The target is a PilZ domain-containing protein from Sphingomonadales.

Target sequence: MNAVFYSRPATPQRQREGERKSVRMIASIRERSATAHDAVISDLSRTGCRVSNIFLRAGNPIWVRFGHLAPIESRVIWARSDIAGIRFEHPLHPAVLDHITNRVAR

Starting nanobody, numbered sequentially rather than by an antibody scheme: QVQLVESGGGLVQPGGSLRLSCAASGFTFSNYLMNWYRQVPGQGLEWVTSISDEGDTAYADSVKGRFTVSRDNPKSTVSLQMNSLKPEDTGVYYCMAIDMRNLDVYHWGQGTQVTVSS

Co-folded model of the target and the binder:
Amino acid sequence: MNAVFYSRPATPQRQREGERKSVRMIASIRERSATAHDAVISDLSRTGCRVSNIFLRAGNPIWVRFGHLAPIESRVIWARSDIAGIRFEHPLHPAVLDHITNRVAR
Amino acid sequence: QVQLVESGGGLVQPGGSLRLSCAASGFTFSNYLMNWYRQVPGQGLEWVTSISDEGDTAYADSVKGRFTVSRDNPKSTVSLQMNSLKPEDTGVYYCMAIDMRNLDVYHWGQGTQVTVSS
């Protein structure tokens, strides 16, 4: 592993770990053994996001796909009506978050 | 065993172009999110652009419209076409790969110097 030799210098203050970003984007969400559905994503961070326009159940595993990125394993933490809070099973690397928030539509 | 080797850096005048390349080996290239970072003098390391395993691209605002990232999975390479270069683009450019099947696994290249100066 080359992390020590190529470790990044001090991170610019505006891109700190754990920071939630106010976004509004469409992602495809699938539950186990179900068809994927589009939903609205907001309050995105390395650890999770808020989703709306979808009915989910707290505790359920889901897969969130942003654009054509590989599906991200996630879990529904809470759900109320057509809104839910989502935690990613593994926190996203900052580059993955940057990719998601700066995608060029195809 | 894992290697990422950047090339194509150099000295160029403002308004000029360069094409960077990153050759990858030792891992299954097609499963990786490929990234370009740069270390600009007097600033921290900053994300420049990325391209997903399925070809989805993203760009930092400072390079949109001037830089184009692409990948050639059969050749295990990612490329960065840099047009309309500015002095503020000067820095060391690093290729970085993230395994999208295991987000804890990522690799850095050694970097290539780009200098934009009269």

All structures and binding effects described here are inferred by computation, and none has been measured.

The first design makes S50R, S52R, E54D and Y59R in CDR2. Ser50 hydrogen-bonds to target His99, which Ser52 grazes; Glu54 forms a salt bridge with target Arg65, and Tyr59 pairs backbones with target Asn102. We'd expect this variant to bind far more weakly than the starting nanobody, which remains the working design. No reliable pose emerges. The arginines may crowd His99 and bring positive charge to an already basic surface.

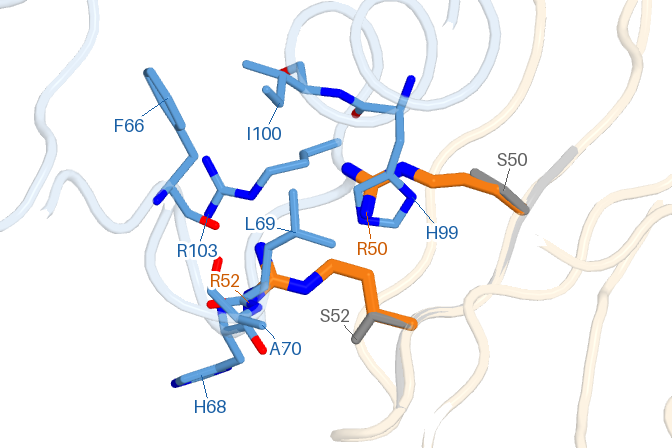
S50R and S52R overlaid on the earlier pose near target His68, His99 and Arg103, with old side chains gray, new ones orange and target residues blue. These views use one predicted model apiece and draw its polar contacts as dashes; only those that persist from model to model count as bonds in the text.

S50K replaces the same serine, while I98F changes a CDR3 residue resting on target His93 and Val96. When these are introduced, predicted binding declines sharply. The complex cannot be placed with confidence. Both side chains grow, and either might overfill its space against the target helix.

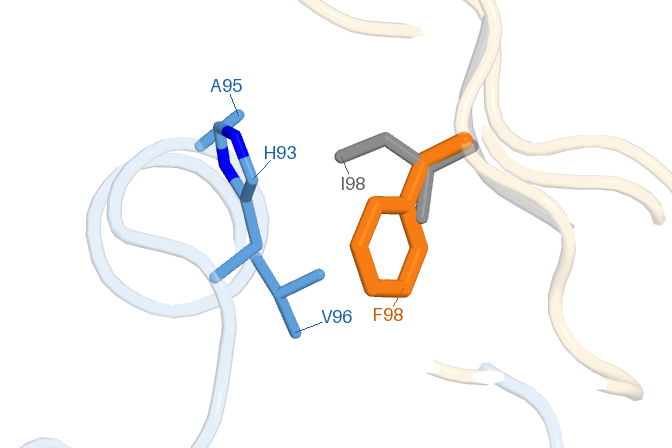
I98F overlaid on the earlier pose, with target His93, Ala95 and Val96.

Next come L33F, G55S and A58V. Leu33 in CDR1 lies against target Val96 and His99, Gly55 skims target Arg106, and Ala58 meets target His99 and Asn102. In modelled binding, the variant is severely impaired. Its pose is uncertain, perhaps because the added bulk leaves too little room for His99.

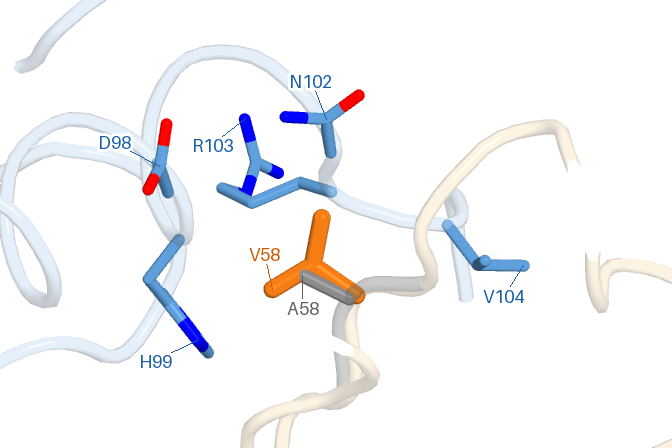
A58V overlaid on the earlier pose, with target Asp98, His99 and Asn102.

Another design combines S50T, E54D and G55Y, at the CDR2 sites facing target His99, Arg65 and Arg106, with M96N, where methionine brushes target His93 and Ala95. Carrying these, the binder is predicted to bind much worse than the working design. It finds no settled orientation. Threonine keeps a hydroxyl, but its extra methyl may fit poorly, and the loop may need glycine's flexibility.

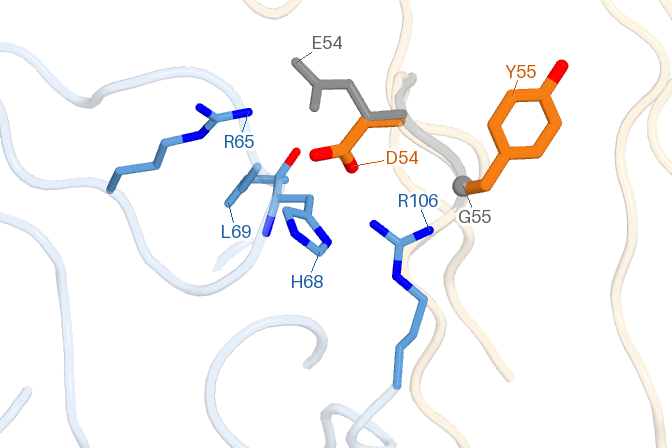
E54D and G55Y overlaid on the earlier pose, with target Arg65, His68 and Arg106.

T57A, D99S and L103Q follow. Thr57 pairs backbones with target Val104; in CDR3, Asp99 has no lasting contact and Leu103 only skims target His90, Leu92 and Val96. For this variant we'd expect stronger binding, and it becomes the working design. Gln103 hydrogen-bonds to the backbone of target His93 and packs against His93 and Val96. Ala57 keeps the backbone pairing, Ser99 makes no steady contact, and Asp56 gains a hydrogen bond to target His68. Glutamine's amide is a plausible source of the gain, though it is not tested alone.

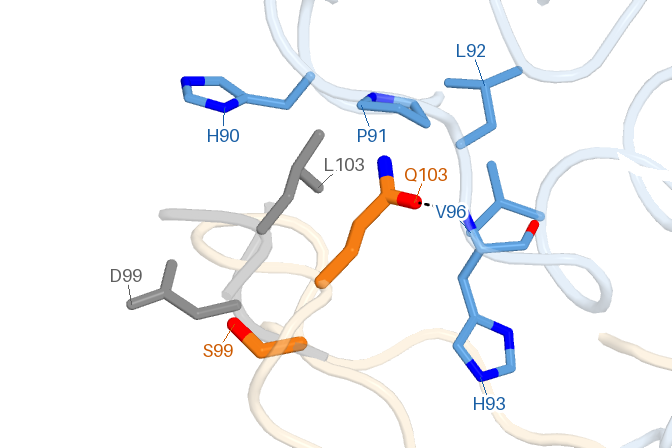
L103Q and D99S, with target His90, Leu92, His93 and Val96.

L33H and G55T revisit the sites beside target Val96 and Arg106, and D56G removes an aspartate that hydrogen-bonds to target His68 and pairs with Arg106. With these introduced, computed binding falls steeply. No dependable pose results; losing both a nonpolar contact and a polar anchor could account for that.

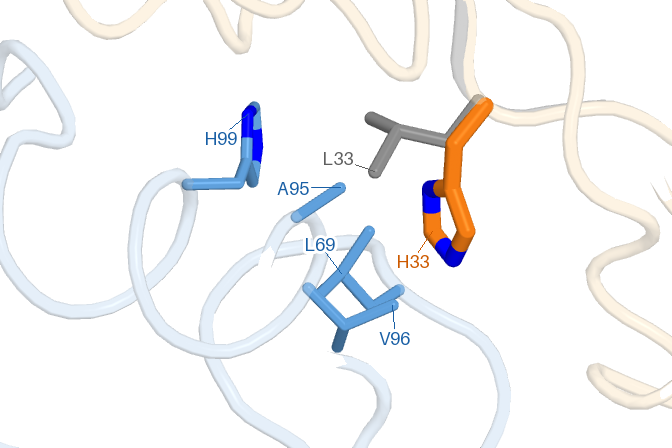
L33H overlaid on the earlier pose, with target Val96 and His99.

L33F returns with M100V and Q103M. All three outgoing residues touch target Val96, with Met100 also reaching target Leu69 and Gln103 bonding to target His93. The variant's predicted binding is greatly impaired. Its placement is unresolved, although methionine plainly cannot reproduce the amide's hydrogen bond.

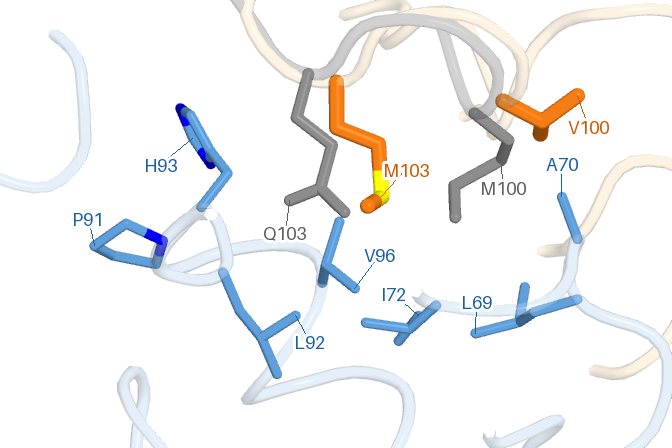
Q103M and M100V overlaid on the earlier pose, with target Leu69, His93 and Val96.

S50R, I51S, E54L and D56E rework CDR2, where Ser50 bonds to target His99, Ile51 grazes it, and the two acids pair with target Arg65 and Arg106. Carrying them, the binder is expected to bind far worse. There is no trustworthy pose. Enlarging Ser50 is again a suspect, though the other changes cloud the inference.

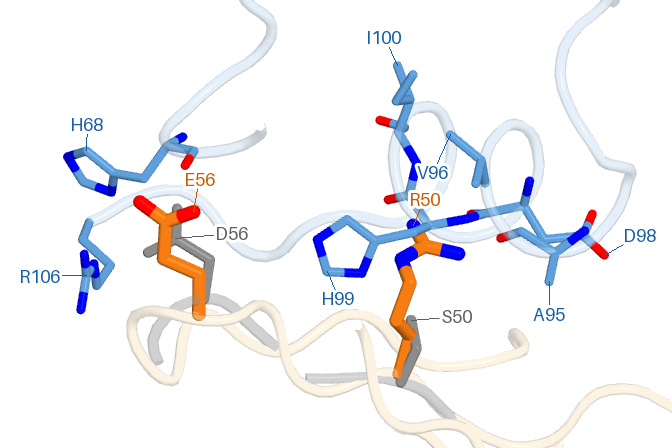
D56E and S50R overlaid on the earlier pose, with target His68, His99 and Arg106.

L33Y and N35F put rings in CDR1, where leucine contacts target Val96 and His99 and asparagine brushes target Ala95; D56G removes the carboxylate facing target His68 and Arg106. We'd expect much weaker binding than the working design's. Tyr33 hydrogen-bonds to the backbone of target Ala70, and Phe35 packs on target Ala95 and Val96. However, Gly56 loses the aspartate's bonds, Glu54 stops packing on target His68, and Met100 leaves target Leu69 and Val96. The rings may gain contacts at their neighbours' expense.

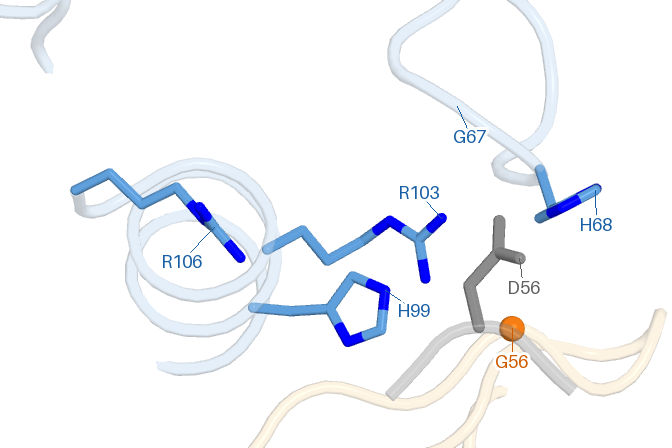
D56G, with target His68, His99 and Arg106.

The next design carries S52D, A57T, M100L and Q103L. Ser52 grazes target Leu69 and His99, Ala57 pairs with target Val104, and Met100 and Gln103 share target Val96. On their introduction, predicted binding declines. Asp52 hydrogen-bonds to target His99, but the pose shifts, Asp56 lets go of target His68 as Glu54 bonds to it, and Leu103 cannot bond to target His93. These losses may outweigh the gains.

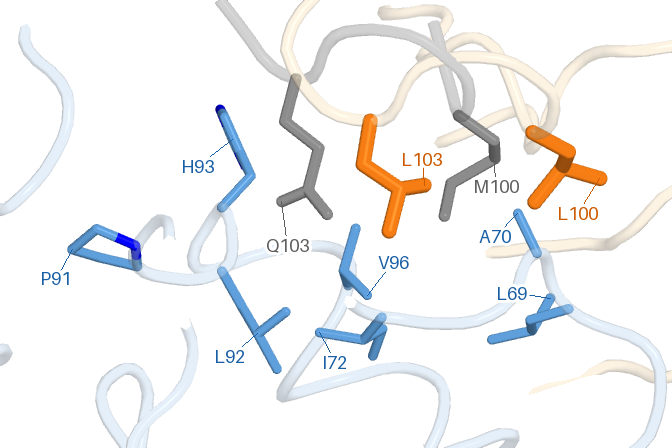
Q103L and M100L, with target Leu69, His93 and Val96.

S52D is now paired with E54Y, replacing the glutamate that packs on target His68 and pairs with Arg65. Modelled binding is improved, making this the working design. Asp52 packs against target Leu69 and His99 and hydrogen-bonds to the latter, while Tyr54 rests on His68. The Arg65 salt bridge goes, along with some Asp56 contacts to His68 and Tyr59's backbone bond to target Asn102. A carboxylate beside one histidine and a ring against another may more than compensate.

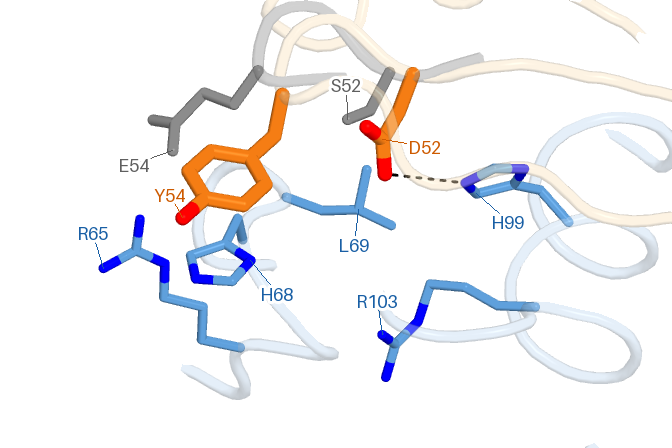
E54Y and S52D, with target Arg65, His68, Leu69 and His99.

D52A, D53H and I98P alter residues that respectively bond to target His99, skim target His68, and pack on target His93 and Val96. With them, the binder is predicted to bind much worse. No convincing pose appears. Alanine cannot keep the His99 bond, and proline may distort CDR3.

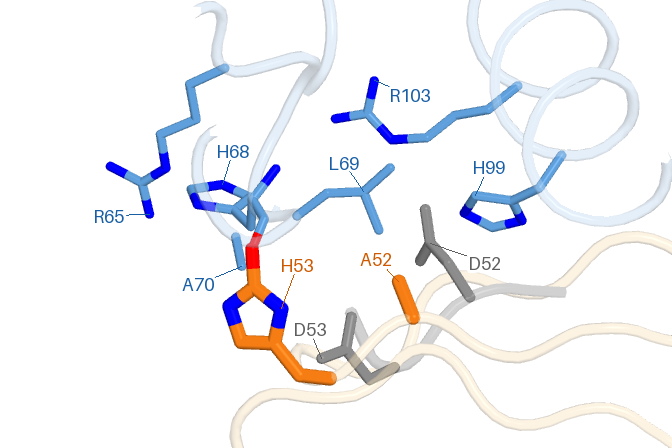
D52A and D53H, with target His68, Leu69 and His99.

Y54E and A57T restore starting residues opposite target His68 and Val104, while M100V shortens a side chain touching target Leu69 and Val96. We'd expect weaker binding for this variant. Glu54 touches His68 without recovering its salt bridge, Thr57 keeps the backbone pairing, and Val100 gives up Val96 but bonds to the backbone of target Ala70. These contacts do not clearly explain the decline.

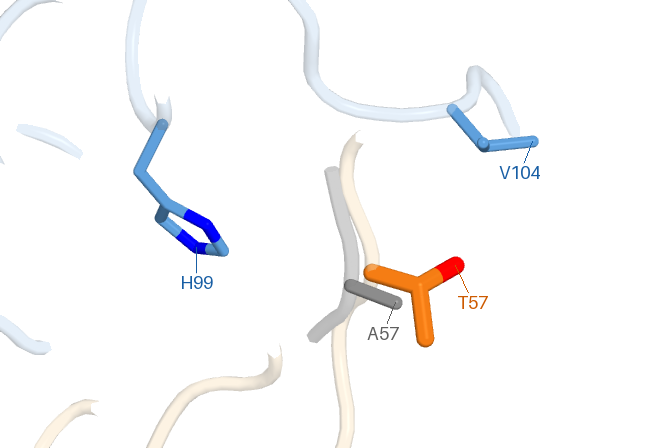
A57T, with target His99 and Val104.

I51L and D52S change residues beside target His99, and Y54R replaces the ring on target His68. Once they are introduced, computed binding drops markedly. Leu51 has no steady contact, Ser52 lacks the His99 hydrogen bond, and Arg54 sits near target Arg65. Repulsion between the arginines probably compounds the lost bond.

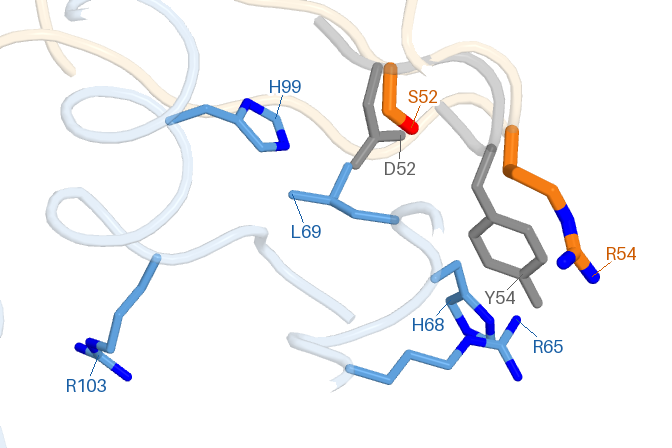
D52S and Y54R, with target Arg65, His68 and His99.

Y54Q, A57Y and Q103Y act at the contacts with target His68, Val104 and His93, respectively. Predicted binding is heavily impaired. Gln54 still touches His68, and Tyr57 adds packing on target Val104 and Arg106. Tyr103 turns to target Ala70 and Ile72, abandoning His93, while Met100 loses target Val96. The new packing appears a poor substitute for the hold on the helix.

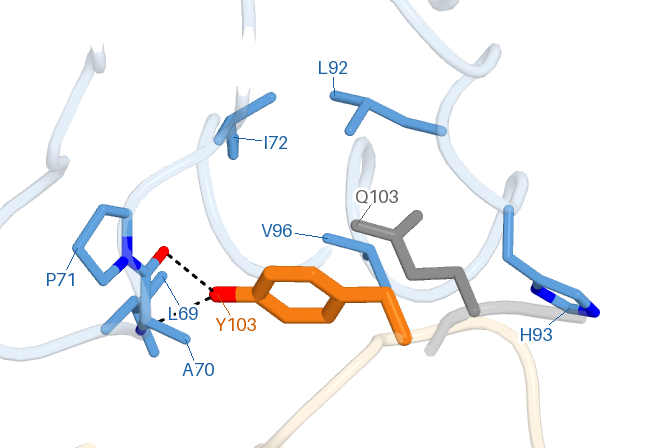
Q103Y, with target Ala70, Ile72, His93 and Val96.

N35G, D52G and Y54F trim residues that brush target Ala95, bond to target His99 and rest on target His68. Carrying these, the binder is expected to bind worse than the working design. Phe54 preserves the ring contact, but Gly52 cannot supply the side-chain bond and Leu33 slips off target Val96. The missing carboxylate is a likely contributor.

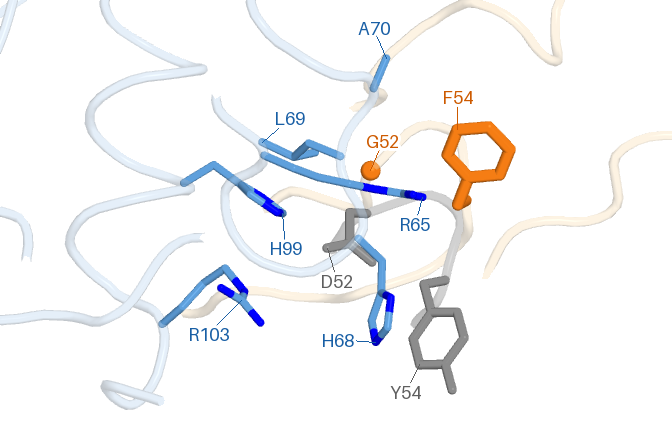
D52G and Y54F, with target His68, Leu69 and His99.

Y59A, I98V, M100L and V105T come together. Tyr59 now only grazes target Asn102, Ile98 packs on target His93 and Val96, Met100 on target Leu69 and Val96, and Val105 has no steady partner. We'd expect stronger binding, and the variant becomes the working design. Ala59 restores the backbone bond to Asn102, and Leu33 gains target Ala95. Val98 keeps His93 and Leu100 keeps Leu69, though both release Val96; Thr105 makes no lasting contact. Smaller side chains may let the binder seat better, but no single change can be credited.

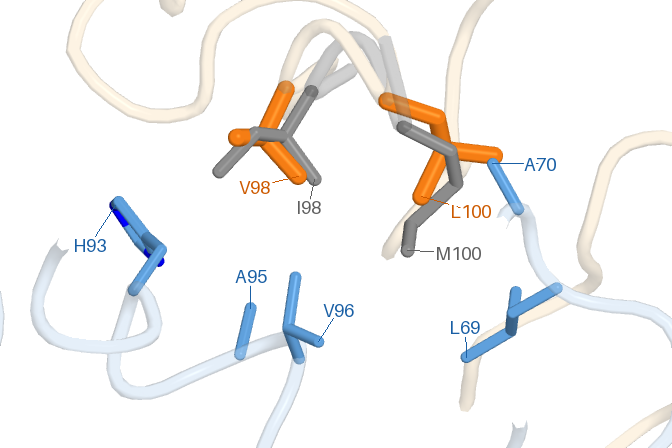
I98V and M100L, with target Leu69, His93 and Val96.

This design is the best overall, with a confidently modelled interface and far stronger predicted binding than the start. It retains S52D, E54Y, T57A, Y59A, I98V, D99S, M100L, L103Q and V105T.

Final sequence: QVQLVESGGGLVQPGGSLRLSCAASGFTFSNYLMNWYRQVPGQGLEWVTSIDDYGDAAAADSVKGRFTVSRDNPKSTVSLQMNSLKPEDTGVYYCMAVSLRNQDTYHWGQGTQVTVSS

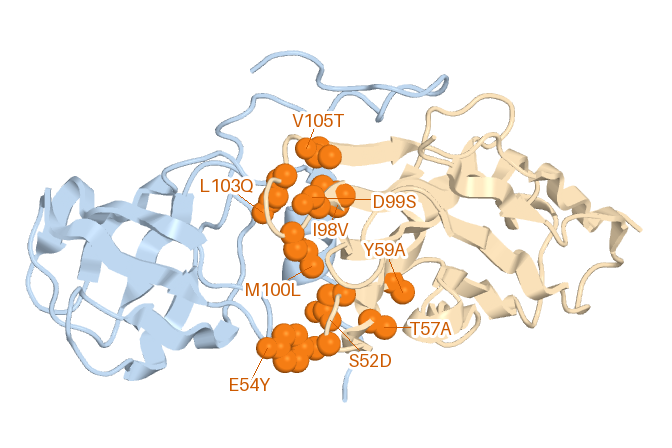
The final complex, with the target pale blue, the binder pale orange and side chains that differ from the start as orange spheres.

The predictions favor a close fit around the target's helical Ala95, Val96 and His99. On the binder, that means leucine at 33, and short hydrogen-bonding side chains, Ser50 and Asp52, against His99. Target His68 is served by the binder's Tyr54 ring and Asp56 carboxylate. Alanine suffices at binder positions 57 and 59, whose backbones pair with target Val104 and Asn102, with Ala58 fitting between them. In CDR3, Gln103 offers an amide to the backbone of target His93, while aliphatic residues at 98 and 100 cover His93 and Leu69. The binder's framework Tyr37, Leu45 and Trp47 extend the interface, and its Tyr106 meets the target's N-terminal residues.

Although every change is tested in combination, the predictions weigh against positive charge in CDR2, larger residues at binder positions 33, 50 and 55, and giving up Asp52, Asp56 or Gln103.